A valine on one of the target's strands offers a binder two things at once: a hydrophobic side chain to cover and a stretch of backbone to hydrogen-bond with. The target is a DUF4911 domain-containing protein from Calditerrivibrio nitroreducens, and the binder is an antibody Fv with a heavy chain (HC) and a light chain (LC), each numbered sequentially. None of these antibodies has been made or tested; structures and binding effects alike are computed.

Target sequence: MTESSVKIKFIANRDQILYINSILDSYDGIGIMRTIDREKGYIAIYSTESQYEKVILLLKALKKEGIYIKDISVERSEDVDSW

Starting antibody: VH: QVQLVQSGAEVKKPGASVKVSCKASGYTFTDYTISWVRQAPGQGLEWMGWIYPELDAKSYNQKLQGRVTMTTDTSTSTAYMELRSLRSDDTAVYYCARSGLLSPNIFRYWGQGTLVTVSS VL: DIVMTQSPDSLAVSLGERATINCKSSQSLYNSSEKNNRLTWYQQKPGQPPKLLIYWASTRASGVPDRFSGSGSGTDFTLTISSLQAEDVAVYYCQSTLSPVGTFGQGTKLEIK

That valine is V74. In the starting model, CDR-H2 runs alongside it, with HC K58 making backbone hydrogen bonds to target I72 and V74. CDR-H3 meets the neighboring helix, while LC R38 forms a salt bridge with target E53. Each variant is compared with the baseline, the best design up to that point.

What happens with HC S59R, which replaces a CDR-H2 serine that rests against target V74 and hydrogen-bonds to its backbone? The variant is expected to be a much weaker binder. It has no reliable pose, but arginine is probably too long to sit so close to the strand.

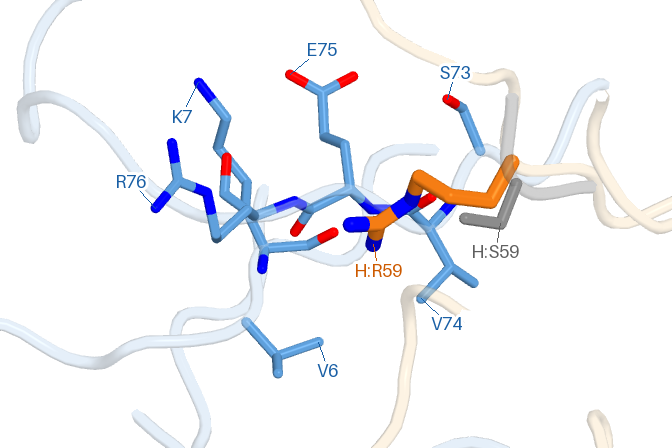
HC S59R overlaid on the baseline pose near target S73, V74 and E75, with the old side chain gray, the new one orange and target residues blue. Here and below, any dashes link polar atoms that lie close in one sampled model; the text follows the consensus of the predictions, so the two can differ.

How does HC S59L fare, putting a hydrophobic side chain in place of the same serine beside target V74? The modelled interaction gets weaker, and the pose is uncertain. Leucine might suit a valine neighbor, but it has no hydroxyl to offer the backbone.

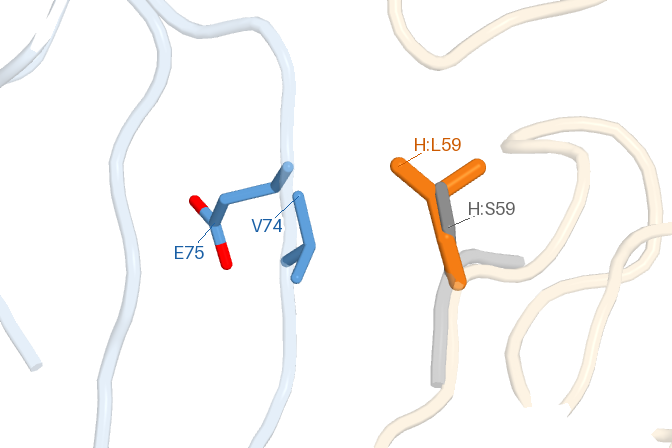
HC S59L beside target V74 and E75.

HC D56 in CDR-H2 lies near a like charge, target D71, so what does HC D56Y do? Predicted binding falls sharply, and the antibody cannot be placed with confidence. Removing a repulsion does not explain this; perhaps the loop needs aspartate for its shape or cannot accommodate the ring.

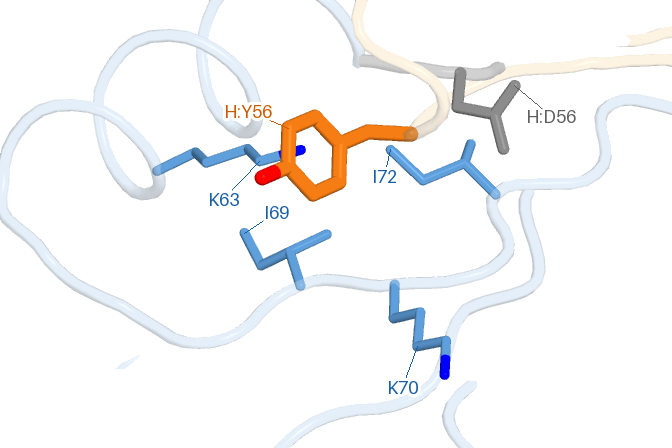
HC D56Y overlaid on the baseline pose near target K63, K70 and I72.

Next door, HC A57 touches target I72; what comes of HC A57Y? A far weaker binder is expected. No dependable pose emerges, and a plausible reason is that the tightly paired backbones leave little room for more than a methyl group.

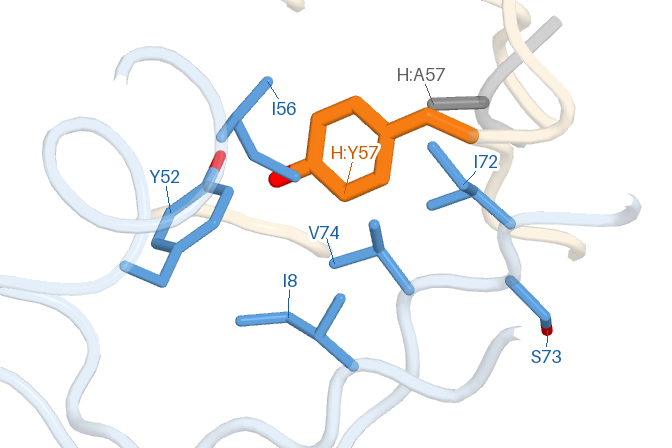
HC A57Y overlaid on the baseline pose among target I56, I72 and V74.

What about LC S33K, at a CDR-L1 serine that leans on target S50? The modelled interaction gets much weaker, with no settled pose. Lysine may be too long here, and it would bring positive charge toward target K54.

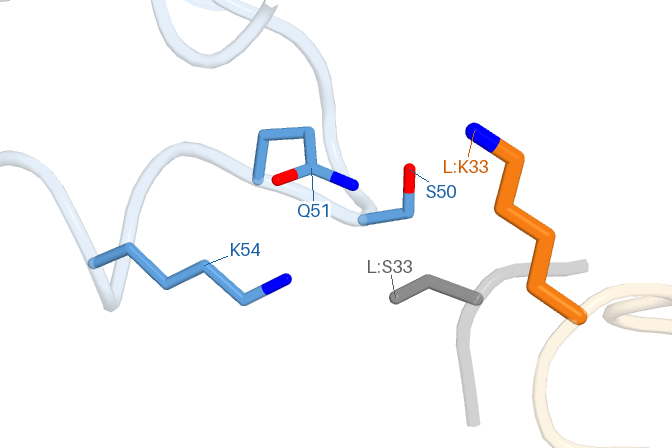
LC S33K overlaid on the baseline pose near target S50, Q51 and K54.

How does HC S59D compare with the serine that bonds to the backbone of target V74? This variant is expected to bind far more weakly, and its placement is unreliable. Aspartate is compact, but it normally cannot donate a hydrogen bond, and burying its charge is probably costly.

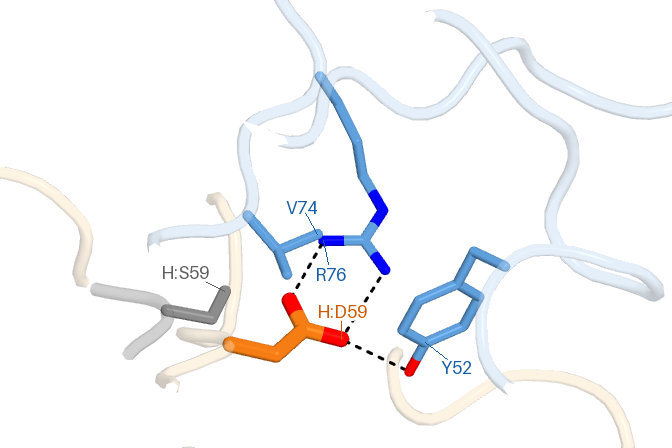
HC S59D near target Y52, V74 and R76.

HC L55 nestles among target L59, K60, K63 and I72, between helix and strand; what does HC L55F make of that space? The modelled interaction weakens greatly. Without a trustworthy pose we can only infer that a flat, rigid ring fits less well than branched leucine.

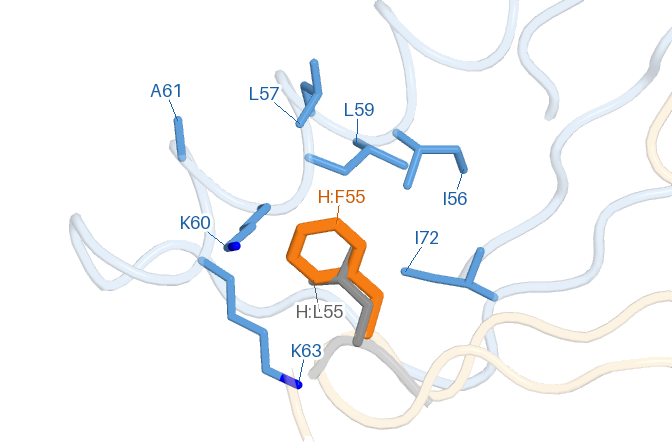
HC L55F overlaid on the baseline pose among target L59, K60, K63 and I72.

What follows from LC P100N, at the CDR-L3 proline lying against target V6, V74 and E75? A much weaker binder is expected, again without a well-defined pose. Asparagine puts a polar group against the valines and probably loosens a loop that proline holds in shape.

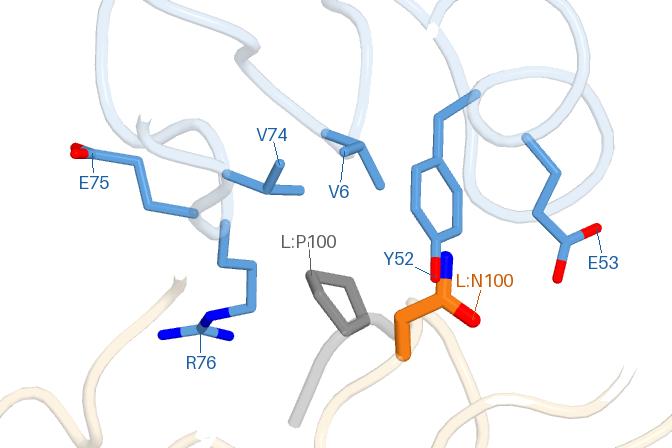
LC P100N overlaid on the baseline pose near target V6, V74 and E75.

What if HC S103T and LC L98Y arrive together, where the serine grazes target E53 and the leucine contacts target E49? The modelled interaction gets stronger, and both mutations enter the baseline. HC T103 still only brushes E53, while LC Y98 keeps the E49 contact and hydrogen-bonds to target E3. Elsewhere, LC Q27 gains a hydrogen bond to E49, and LC P100 trades target E75 for Y52. Tyrosine's hydroxyl plausibly suits this acidic patch, but neither mutation can be credited alone.

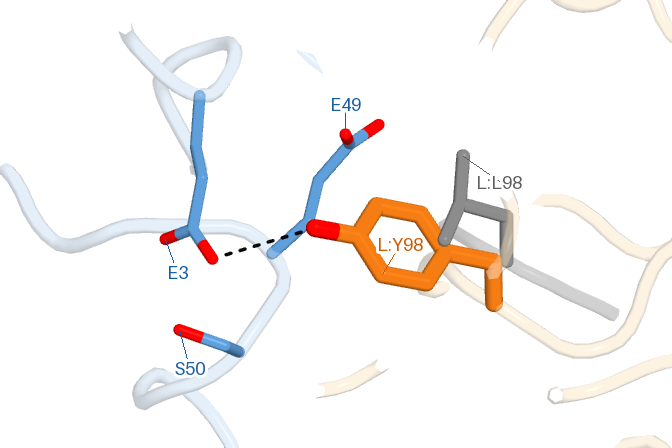
LC L98Y beside target E3, E49 and S50.

HC T33 in CDR-H1 has no persistent contact with the target, so what does HC T33Y change? The variant is expected to be a stronger binder and becomes the baseline. The ring just reaches target I56, while HC L101 loses its hold on that residue. Tyrosine may fill space beside the helix, though so faint a contact is an incomplete explanation.

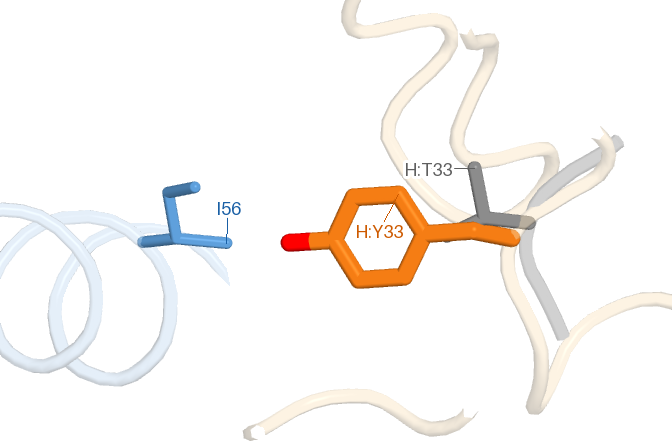
HC T33Y next to target I56.

In this baseline LC S33 hydrogen-bonds to target K54; how does LC S33D do? The modelled interaction gets weaker, even though aspartate forms a salt bridge with K54 and a hydrogen bond to target Q51. These bonds may not repay the cost of stripping water from the charged groups.

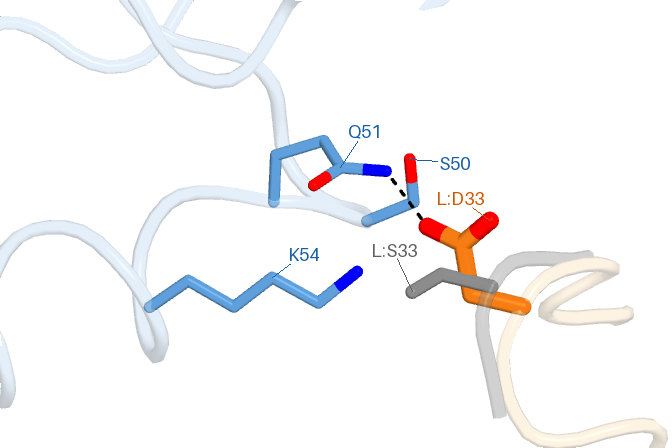
LC S33D with target S50, Q51 and K54.

And LC S33V, which makes that same partner of target K54 nonpolar? It is expected to be a weaker binder. Valine rests against target S50 and Q51 but cannot keep the hydrogen bond. Taken with lysine and aspartate, this suggests a preference for a small, neutral, polar side chain.

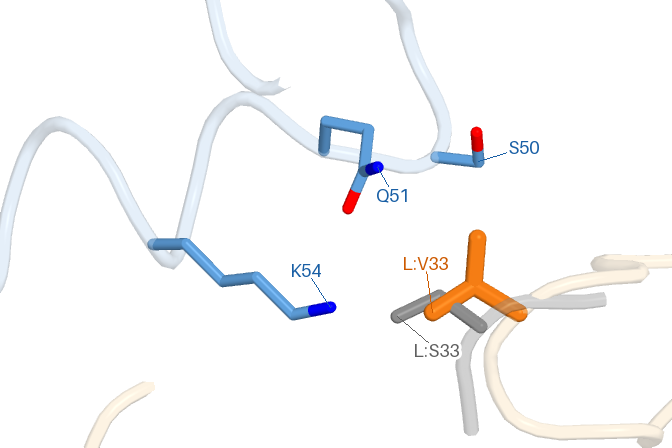
LC S33V with target S50, Q51 and K54.

HC L101 in CDR-H3 still touches target L57; what happens when HC L101G removes its side chain? The modelled interaction strengthens, and the mutation is carried forward. Glycine makes no lasting target contact, so the contacts do not explain the gain. It might relieve crowding near the new HC Y33 or let the loop relax.

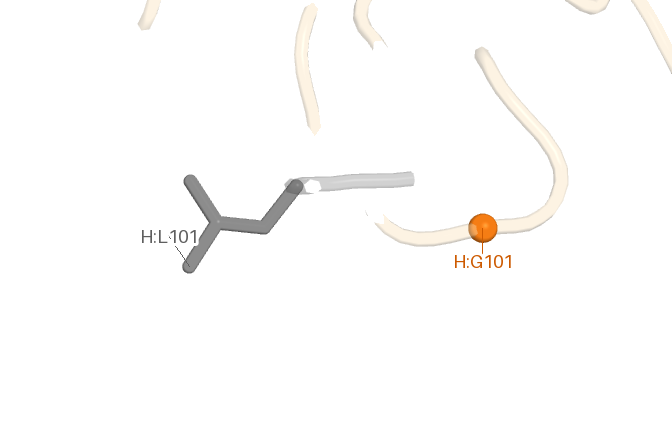
HC L101G, with the previous binder overlaid on the new pose and no target residue close enough to draw.

What does HC L55Y do at the leucine tucked among target L59, K60, K63 and I72? A much weaker binder is expected, and no convincing pose is found. Since phenylalanine fared similarly, the likely obstacle is the aromatic ring they share.

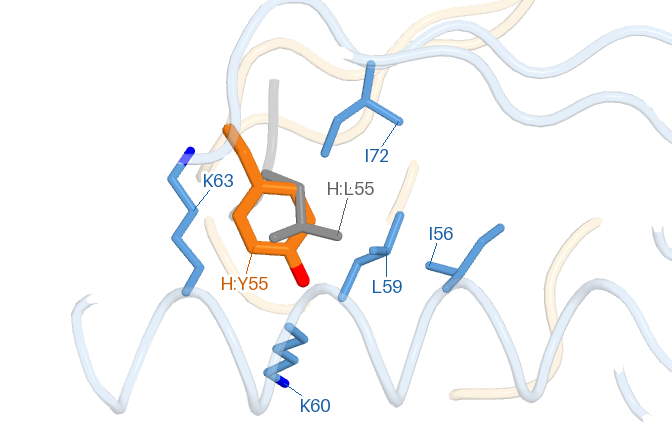
HC L55Y overlaid on the baseline pose among target L59, K60, K63 and I72.

How about HC L102G, at a CDR-H3 leucine that now only skims target E53? Predicted binding is essentially unchanged, and the baseline keeps leucine. Glycine skims E53 too, suggesting that this side chain contributes little.

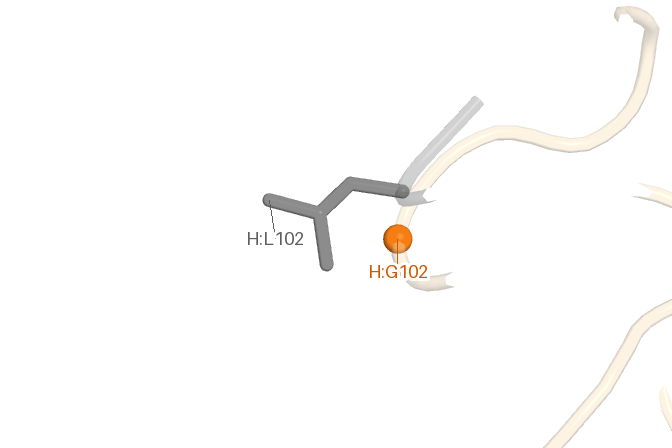
HC L102G, with no target residue close enough to draw.

HC G100 makes no steady contact with the target; does HC G100E matter? The variant is expected to be a stronger binder, so glutamate joins the baseline. It makes no steady contact either, leaving the cause unclear. Replacing glycine could stiffen CDR-H3, or the charge could act at a distance.

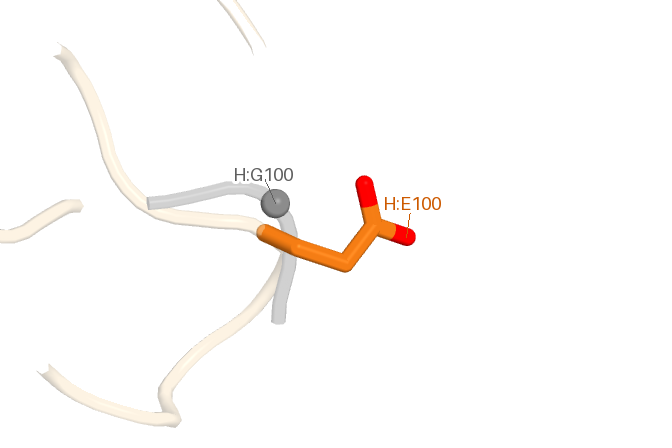
HC G100E, with no target residue near enough to show.

LC P100 now sits against target V6, Y52 and V74; what is the effect of LC P100W? The modelled interaction gets weaker. Tryptophan keeps those neighbors and reaches target E49, E75 and R76, but HC P104 loses its contact with target E53. As with asparagine, giving up proline's compact, rigid shape seems costly, even with a wider footprint.

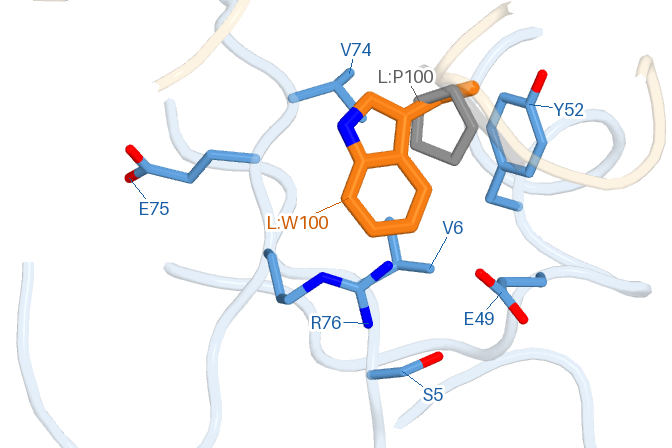
LC P100W among target V6, E49, Y52, V74, E75 and R76.

On this baseline, how does HC S59L fare, with the serine still touching target V74 and bonding to its backbone? Once more, a weaker binder is expected. Leucine keeps the packing but loses the hydrogen bond. LC S99 gains one to target E49, while LC S33 slips off target S50 and LC P100 off V74. All the replacements tried here point to the value of serine's small size and hydroxyl.

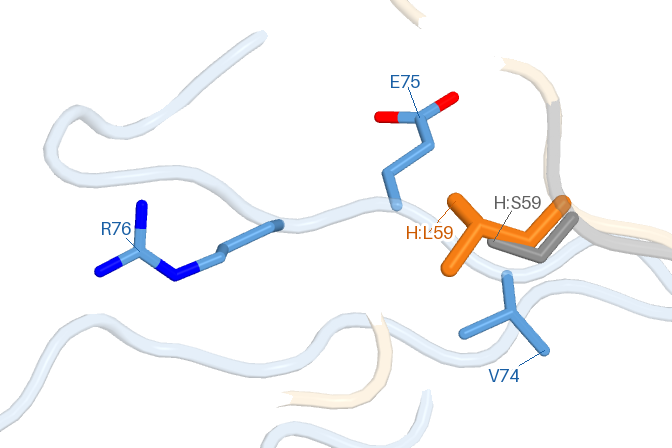
HC S59L beside target V74, E75 and R76.

The best design overall carries HC T33Y, G100E, L101G and S103T together with LC L98Y. Its interface is modelled with confidence, and it is expected to be a much stronger binder than the starting antibody.

Final antibody: VH: QVQLVQSGAEVKKPGASVKVSCKASGYTFTDYYISWVRQAPGQGLEWMGWIYPELDAKSYNQKLQGRVTMTTDTSTSTAYMELRSLRSDDTAVYYCARSEGLTPNIFRYWGQGTLVTVSS VL: DIVMTQSPDSLAVSLGERATINCKSSQSLYNSSEKNNRLTWYQQKPGQPPKLLIYWASTRASGVPDRFSGSGSGTDFTLTISSLQAEDVAVYYCQSTYSPVGTFGQGTKLEIK

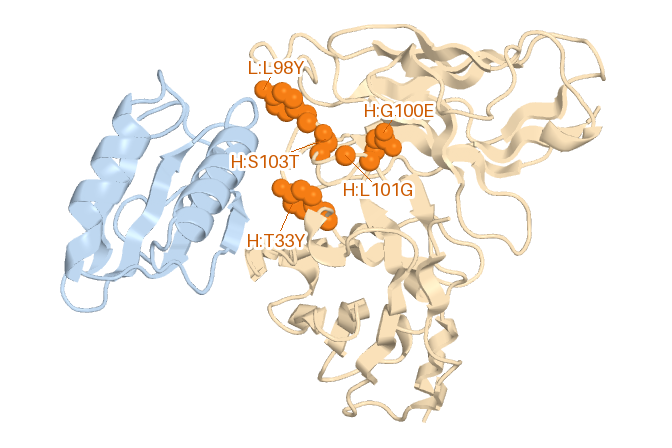
The final complex, with the target pale blue, the antibody pale orange and the side chains that differ from the start as orange spheres.

What, then, does this target want? The predictions favor a close fit along target I72 and V74, with backbone pairing from HC K58, a small HC A57, the hydroxyl of HC S59 and cover from HC W50. They favor branched leucine at HC 55 between helix and strand, and proline at LC 100 against target V6, Y52 and V74. Polar partners complete the modelled interface: HC Y52 with target K60, LC R38 with E53, LC Q27 with E49 and a small, neutral LC S33 with K54.

The predicted gains lie around this core: tyrosine at HC 33, glutamate at HC 100, glycine at HC 101, and LC Y98 paired with HC T103. The predictions argue against aromatic rings at HC 55, 56 and 57, and against charged or hydrophobic replacements for HC S59 and LC S33. An extra salt bridge or a larger contact surface does not by itself make the predicted binding stronger.